Student: The target is an ATP-binding cassette domain-containing protein from Pseudomonadota.

Target sequence: MIEATHLYKHFGALTAVRDVSLRAADGRITGLLGPNGAGKSTTLRMLYTVLRPDAGDALIDGHSTVRSPLQAARRLGVLTHGAAIYPNLTARENILYFGALHGLTRAAARERAAELVGLLEMEEFADRRAKGFSQGERVKTALARALVHRPRNLVLDEPTNGLDVIAVRALRRLSRRPSLL

Starting minibinder: MKRRRNEDEPPPVNLKDGVIMVLPLPLGMSLEDAKKEFKKKLKELVGDDDDDDYIDVYILRRR

Folding the sequences together gives this model.
């Protein structure tokens, strides 16, 4: 569960986020909607601990993004807008690198990456360098990377760009069998 | 159950447990219209087997 309570963020005289509260309850899909410039990106950056709020707090499975940012980040996977991945690494290497960043052993990261490559149907491109990937190939790689540490919570920032039917079906399969993963 | 890791390992992903999906929408849209548009986008992603009972919507406004 993701809970934001009275989030505020200022940049000089600009109030980027003013009194934002939301709840992404377990077993639900929560939409955060609004025009560009409404504070969506700034709100998300506070949830995934990149940006500290000026007031309020957010909890990821009860872990404060302010007081316990590493614990909160372990429970959250993020597919950012634009799906920035390392172009000089293969798709598999992008996933393995993030597995290591989240403290997975080399063996555990390899096993998990293989599972995600299968689930997201990445077999044909998993071992090619990401430079020159289609948008769909980049989104799948970024999604696999977001899932490598088995987070219970997920943020998808404008995922409709490049997310294909196969990746969506894989996400649906993950939601149906959480105890097996 | 498959092989257990140490207690620091996060649990498997469950998309029903806490999913935020962020979409750009026009200003001035009512909550009902915003929910309808969000459901339309979800159906484009996941197909027609969606149930409305699992969807919440929050609208941010410029100010």
């Amino acid at each position: 569960m993701i809970e934001a309570t009275h989030l505020y963020k200022h940049f000089g005289a600009l109030t980027a986020v003013r009194d934002v509260s939301l709840r992404a309850a377990d077993g639900r899909i929560t939409g955060l909607l609004g025009p560009n410039g409404a504070g969506k990106s700034t709100t998300l950056r506070m949830l995934y601990t990149v940006l500290r709020p000026d007031a309020g707090d957010a909890l990821i499975d009860g872990h404060s993004t302010v007081r316990s940012p590493l614990q909160a980040a372990r429970r959250l996977g993020v597919l950012t807008h634009g799906a920035a991945i390392y172009p000089n690494l293969t798709a598999r290497e992008n996933i393995l690198y993030f597995g290591a960043l989240h403290g997975l052993t080399r063996a555990a990261a390899r096993e998990r990456a293989a599972e995600l490559v299968g689930l997201l149907e990445m077999e044909e491109f998993a071992d090619r360098r990401a430079k020159g990937f289609s948008q769909g190939e980049r989104v799948k790689t970024a999604l696999a990377r977001a899932l490598v540490h088995r987070p219970r919570n997920l943020v998808l920032d404008e995922p409709t760009n490049g997310l294909d039917v196969i990746a969506v079906r894989a996400l649906r399969r993950l939601s149906r069998r959480p105890s097996l993963l | 159950m498959k092989r257990r890791r140490n207690e620091d390992e996060p649990p498997p992903v469950n998309l029903k447990d806490g999913v935020i999906m962020v979409l750009p929408l026009p200003l001035g849209m009512s909550l009902e219209d915003a929910k309808k548009e969000f459901k339309k986008k979800l159906k484009e992603l996941v197909g027609d087997d969606d149930d409305d009972d699992y969807i919440d919507v929050y609208i941010l406004r410029r100010r």

Tutor: Every structure and binding outcome here comes from computation, with nothing measured.

Student: What happens with tryptophan in place of the binder's Asp17 and proline in place of Tyr54?

Tutor: Predicted affinity is higher, so this mutant becomes the parent. Asp17 forms a salt bridge with the target's Arg152 but sits near the like-charged Asp26. Tryptophan instead packs against Arg152, Leu147, Leu154 and Leu171, a largely hydrophobic patch that plausibly suits its ring. Pro54 keeps the backbone hydrogen bond to target Ile29 while its packing shifts to Arg28. Either substitution could contribute.

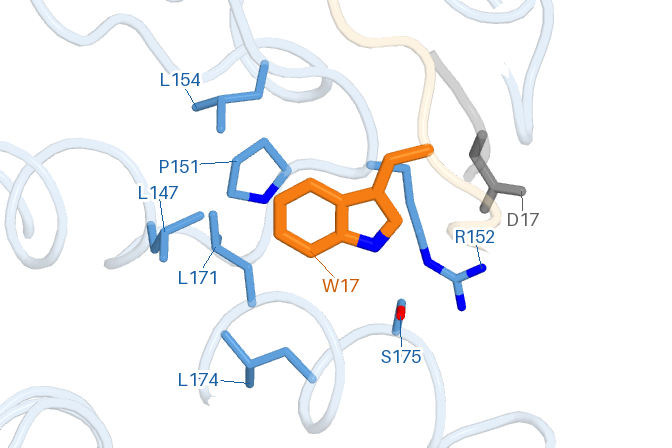
Tryptophan in place of Asp17, with the old side chain gray, the new one orange, and target residues including Leu147, Arg152 and Leu154 blue. In every panel, a dashed line is a polar contact in that particular model; some don't hold up in repeat predictions, and the text doesn't count them.

Student: And glutamine in place of Arg63, at the binder's C-terminus?

Tutor: It is predicted to improve binding, and is carried forward. Arginine only grazes the target's Thr15 and Arg18, and glutamine only Arg18. Removing a positive charge near Arg18 may help, though such faint contacts explain little.

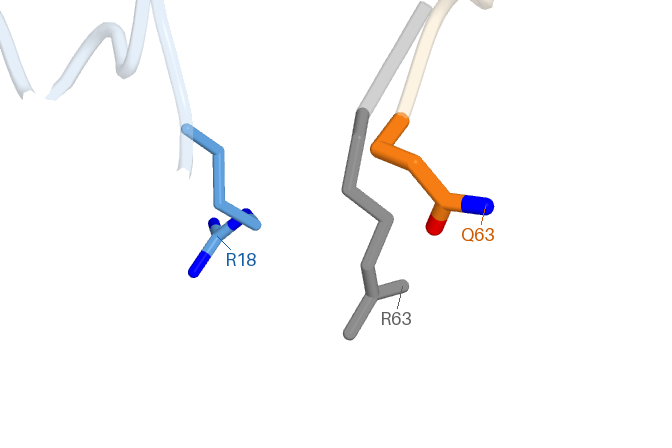
Glutamine in place of Arg63, beside target Arg18.

Student: How about aspartate in place of Pro24, with tyrosine in place of both Leu45 and Pro54?

Tutor: That is expected to be a much weaker binder, so the parent stays. Asp24 trades packing on the target's Glu158 for a salt bridge with Lys40. On the binder's first helix, position 45 leaves target Pro159 and Leu163 for Val165 and Arg169, while Tyr54 returns to packing on Ile29. The loss can't be assigned to one substitution.

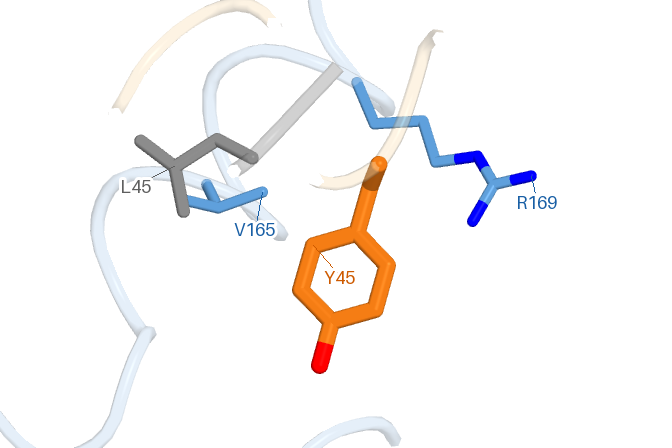
Tyrosine in place of Leu45 near target Val165 and Arg169, with the old binder laid onto the new pose.

Student: What of leucine in place of Ile20, and isoleucine in place of both Phe38 and Leu42?

Tutor: Predicted affinity is lower, and none is kept. Position 20, in the first strand, retains its backbone bonds but moves from the target's Ile2 and Ala24 to Leu22, Thr30 and Val155. Ile42 still meets target Ile29. Phe38 covers the target strand at Ile29, Thr30, Gly31 and Leu33, whereas isoleucine reaches only Leu33, so lost coverage is a possible cause.

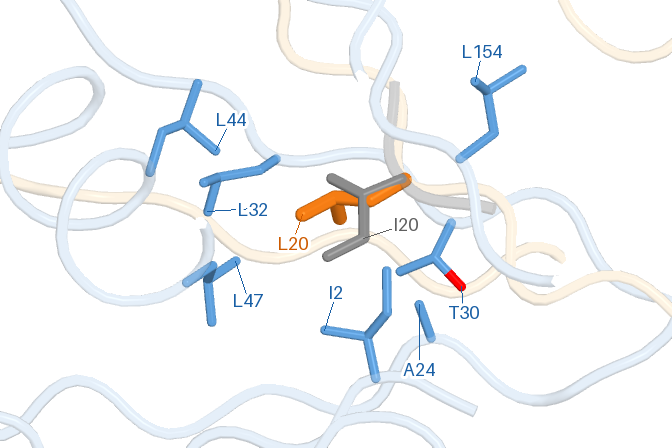
Leucine in place of Ile20, amid target Ile2, Ala24, Thr30 and Leu32.

Student: Suppose we have phenylalanine in place of Trp17 and glycine in place of Leu42?

Tutor: The pair is predicted to impair binding severely, and is dropped. No reliable pose emerges, so only the old contacts can be described: Trp17 against target residues including Leu147, Leu154 and Leu174, and Leu42 against Ile29. A smaller ring might underfill that patch, and glycine might loosen the helix.

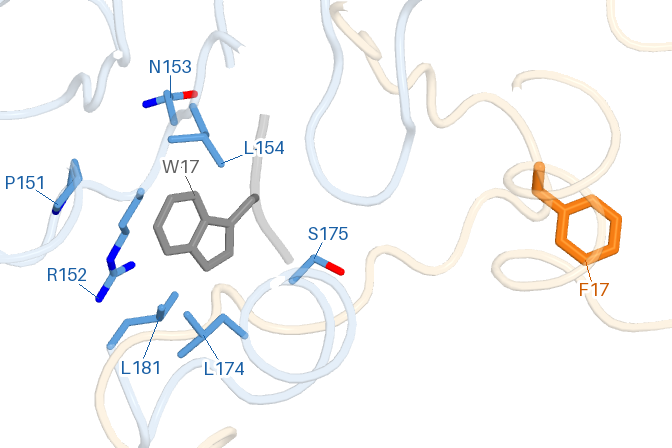
Phenylalanine in place of Trp17 near target Arg152, Leu154 and Leu174, with the mutant laid onto the parent's pose.

Student: What does tyrosine in place of Ile55 do, in the binder's second strand?

Tutor: Predicted affinity is far lower, so isoleucine stays. Both residues make the same backbone hydrogen bond to the target's Arg28, which leaves the drop unexplained locally. Farther away, the binder's Leu15 and Lys16 lose packing on target Pro178 and Gly27, so the bulky ring may act indirectly.

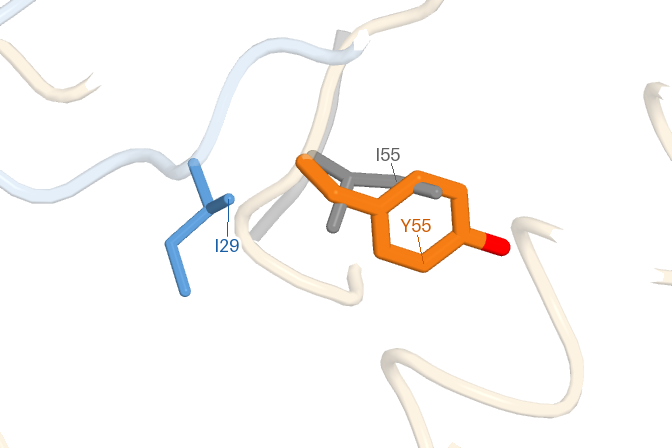
Tyrosine in place of Ile55, near target Ile29.

Student: And methionine in place of Ile20, with proline in place of Arg62?

Tutor: This mutant is expected to be a stronger binder and becomes the parent. Met20 keeps the backbone bonds to target Leu154 and Leu156, and exchanges Ile2 and Ala24 for Leu22, Leu32 and Val155. Its flexible chain may fit well among these hydrophobic residues. Pro62 gives up a hydrogen bond to target Asn36 and contact with Ala38, resting on Pro35 instead. Their effects aren't separated.

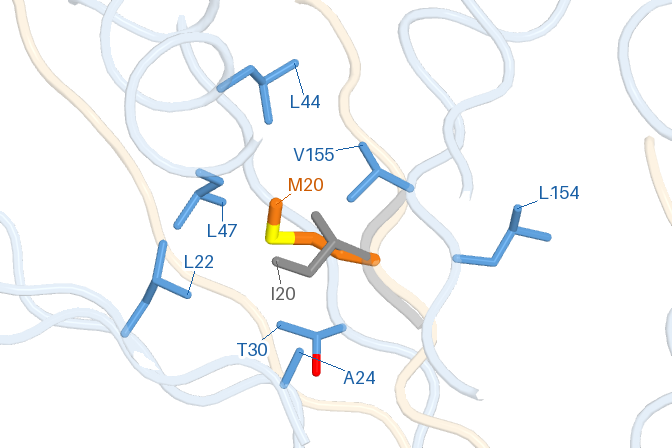
Methionine in place of Ile20, among target Leu22, Leu154 and Val155.

Student: What about methionine in place of Leu23, alanine in place of Leu45 and arginine in place of Tyr58?

Tutor: They are predicted to impair binding greatly, and the parent stands. Met23 lacks leucine's backbone bond to target Gly34 and its contact with Pro159. Position 45 moves from target Leu163 toward Val165, Val168 and Arg169. Arg58 preserves strand pairing and touches Leu32, but loses the ring's packing on Leu22 and Thr30, a surface that may suit a charged chain poorly.

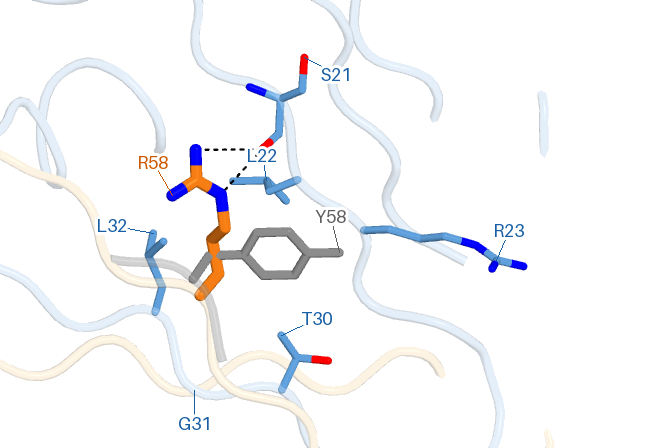
Arginine in place of Tyr58, near target Ser21, Leu22, Thr30 and Leu32.

Student: And aspartate in place of Trp17, together with methionine in place of Leu23?

Tutor: Predicted affinity falls sharply, so neither is kept. Asp17 recovers the salt bridge with target Arg152 but forfeits the backbone bond to Gly27 and packing on Leu147, Leu154 and Leu174. Met23 holds both backbone bonds here, losing only Pro159. The missing ring seems the likelier cause.

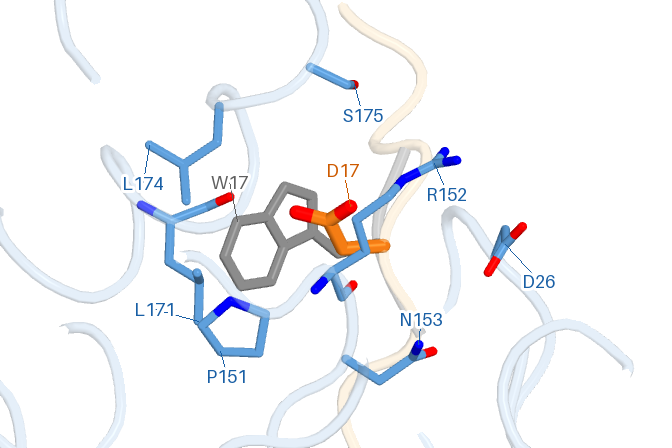
Aspartate in place of Trp17, near target Asp26, Arg152 and Leu174.

Student: How does the binder fare with tyrosine in place of Leu25 and proline in place of Ile59?

Tutor: It is expected to bind much more weakly, and both are discarded. Tyr25 keeps leucine's contacts with target Leu33 and Gly34 and adds Pro35. Position 59 hardly meets Leu33 either way. These contacts don't account for the result, but proline lacks an amide hydrogen and could distort the second strand.

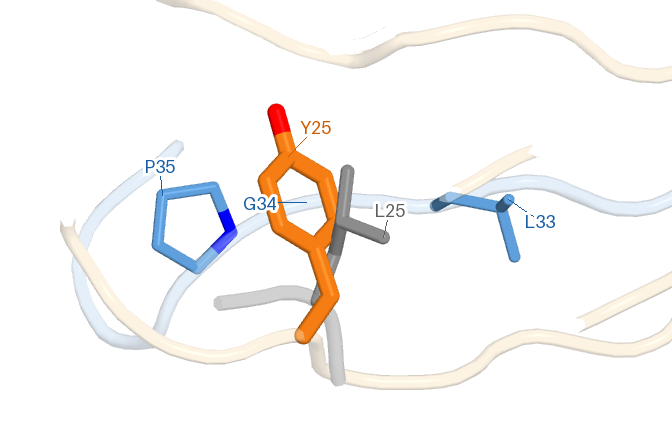
Tyrosine in place of Leu25, beside target Leu33, Gly34 and Pro35.

Student: What about histidine in place of Leu42, phenylalanine in place of Leu60 and valine in place of Arg61?

Tutor: Predicted affinity is much lower, leaving the parent unchanged. The more polar His42 nearly loses contact with target Ile29. Phe60 adds Leu22 and Thr43 to leucine's partners, which include Val20, Leu32 and Lys40, while position 61 stays marginal. Lost packing at 42 or crowding at 60 could outweigh those additions.

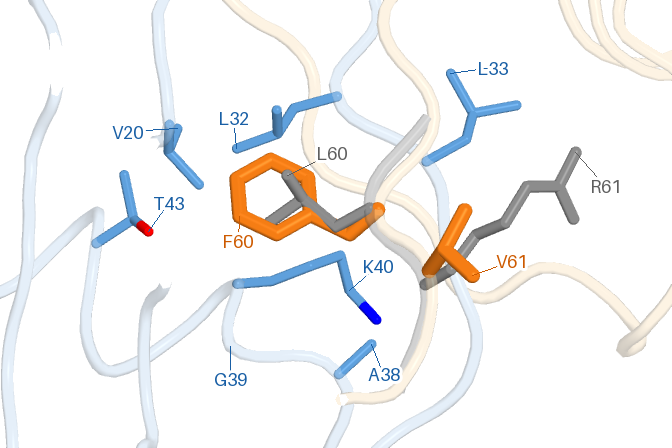
Phenylalanine in place of Leu60 and valine in place of Arg61, near target Val20, Leu32, Ala38 and Lys40.

Student: And serine in place of Gly18, valine in place of Met21 and phenylalanine in place of Val46?

Tutor: Together they are predicted to improve binding, giving a new parent. At the start of the first strand, Ser18 loses a backbone bond to target Asp26 but packs on Ala24 and hydrogen-bonds to Asn153. Val21 keeps methionine's contacts, and its branched shape favors strands. Phe46, on the helix, still meets target Val168 and now reaches the hydrophobic Leu156 and Leu171. Any of these might help.

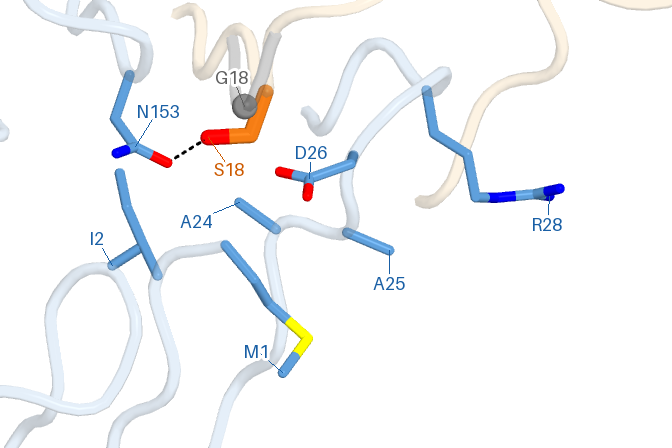
Serine in place of Gly18, near target Ala24, Asp26 and Asn153.

Student: What happens with aspartate in place of Lys16 and methionine in place of Leu23?

Tutor: Predicted affinity is essentially unchanged, so the parent is retained. Position 16 loses its backbone bond to target Ser175 and its packing on Arg176. Met23 reproduces leucine's contacts with Leu32, Leu33 and Gly34. Methionine looks tolerable here, which points toward the accompanying substitutions in the earlier Met23 mutants.

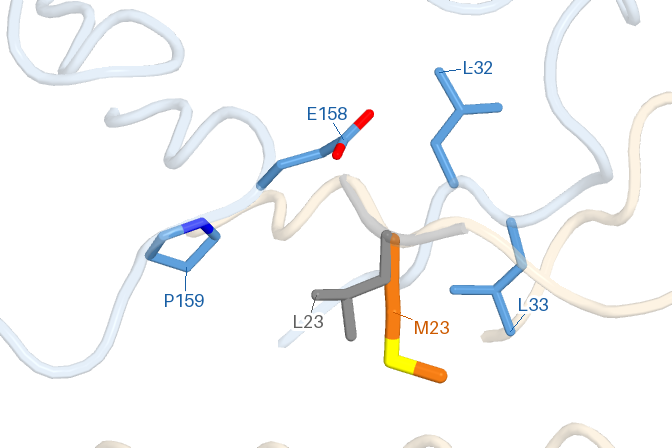
Methionine in place of Leu23, near target Leu32, Leu33 and Pro159.

Student: And asparagine in place of Asp56, with phenylalanine in place of Gln63?

Tutor: This is expected to be a weaker binder and isn't adopted. Neutral Asn56 loses the salt bridge and packing with target Arg28, along with the backbone bond to Ile29. Phe63 adds Ala16 and Val17 to the contacts with Thr15 and Arg18, but that may not make up for a loosened second strand.

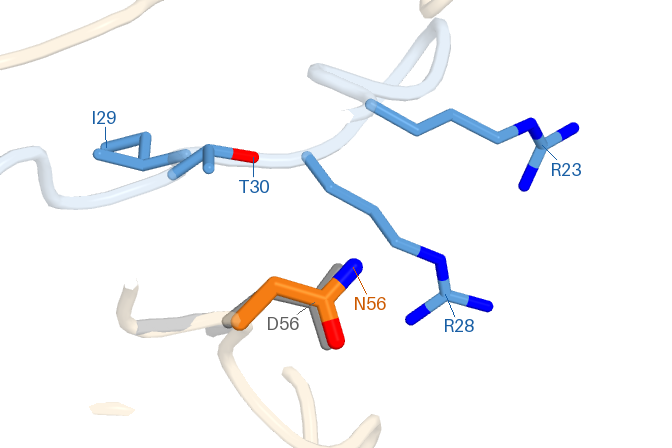
Asparagine in place of Asp56, near target Arg28 and Ile29.

Student: How about aspartate in place of Pro24 and methionine in place of Phe38?

Tutor: Binding is predicted to be greatly impaired, so both are left behind. Asp24 again forms a salt bridge with target Lys40, but lies close to the negative Glu158, which proline packs against. Met38 keeps target Gly31 and Leu33 while losing Ile29 and Thr30. Charge repulsion and reduced coverage are both plausible causes.

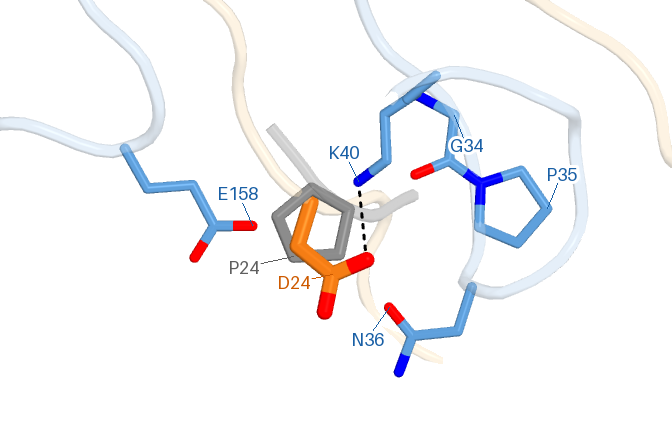
Aspartate in place of Pro24, near target Lys40 and Glu158.

Student: What of aspartate in place of Asn14, glutamate in place of Leu15 and tyrosine in place of Val22?

Tutor: Predicted affinity is far lower, and the parent remains. Asp14 comes away from target Arg176, and Glu15 swaps packing on Gly27, Arg28 and Ser175 for a salt bridge with Arg152. Tyr22 keeps its strand pairing but leaves Leu44, packing on Glu158 and bonding to Gly34. It may be too large for valine's niche, though the loop changes could also matter.

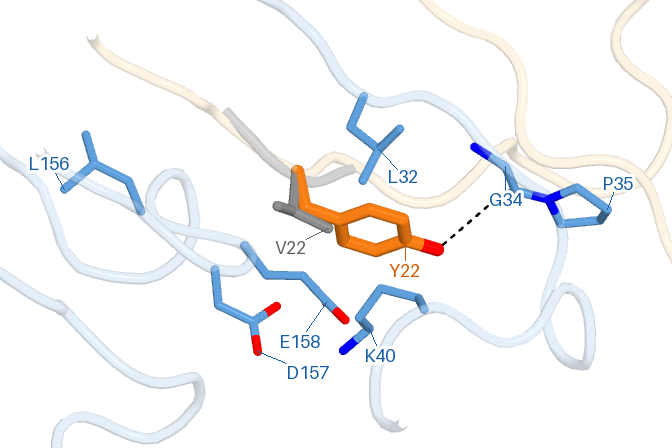
Tyrosine in place of Val22, near target Leu32, Gly34, Lys40 and Glu158.

Student: And aspartate in place of Lys16, alanine in place of Leu27 and valine in place of Asp50?

Tutor: This mutant is expected to be a stronger binder, and all three are kept. Position 16 moves from target Ser175 and Arg176 to Gly27. Ala27 still touches Pro35. Val50, in the second helix, just brushes Ile29, where aspartate has no lasting contact. These small changes don't explain the gain, and Asp16 brings none when paired with Met23.

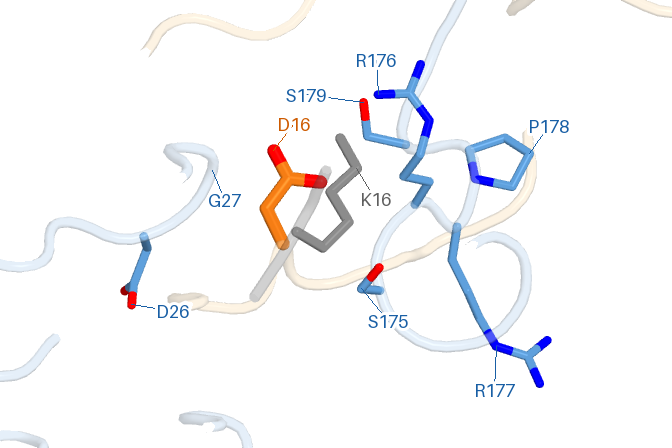
Aspartate in place of Lys16, near target Gly27, Ser175 and Arg176.

Student: Which design is best overall?

Tutor: That one, with a confidently modelled interface and far higher predicted affinity than the starting binder. It carries Asp16, Trp17, Ser18, Met20, Val21, Ala27, Phe46, Val50, Pro54, Pro62 and Gln63.

Final sequence: MKRRRNEDEPPPVNLDWSVMVVLPLPAGMSLEDAKKEFKKKLKELFGDDVDDDPIDVYILRPQ

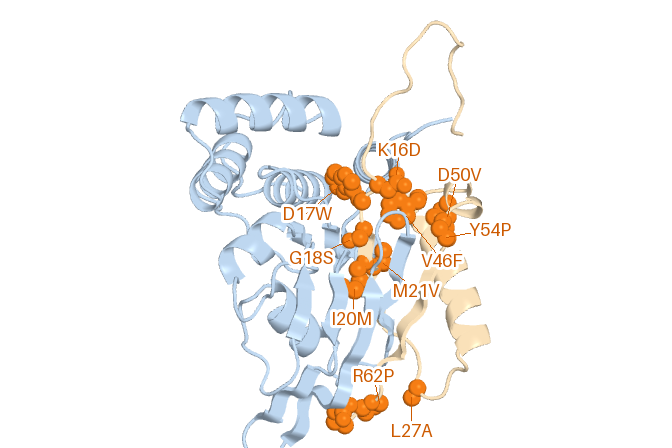
The whole final complex, with the target pale blue, the binder pale orange, and side chains that differ from the start as orange spheres.

Student: So what does this target want from a binder?

Tutor: The predictions favor two strands that pair with its backbone. Binder residues 18 to 23 bond to the target's Arg28 to Gly34 on one side and Arg152 to Glu158 on the other, while residues 54 to 60 run along Ile29 to Leu33.

On that framework, they favor tryptophan at binder position 17 against the target's leucine patch, small polar serine at 18, methionine at 20, compact valines at 21 and 22, and proline at 24. The helix is best served by hydrophobic Phe38, Leu42, Leu45 and Phe46, and the second strand by Ile55, Asp56 facing target Arg28, Tyr58 and Leu60. Neutral glutamine is preferred to arginine at 63.

They argue against tyrosine at 55. More tentatively, since those substitutions come in groups, they disfavor smaller residues at 17 or 38, glycine or histidine at 42, aspartate at 24, proline at 59, and trading hydrophobic packing for a salt bridge.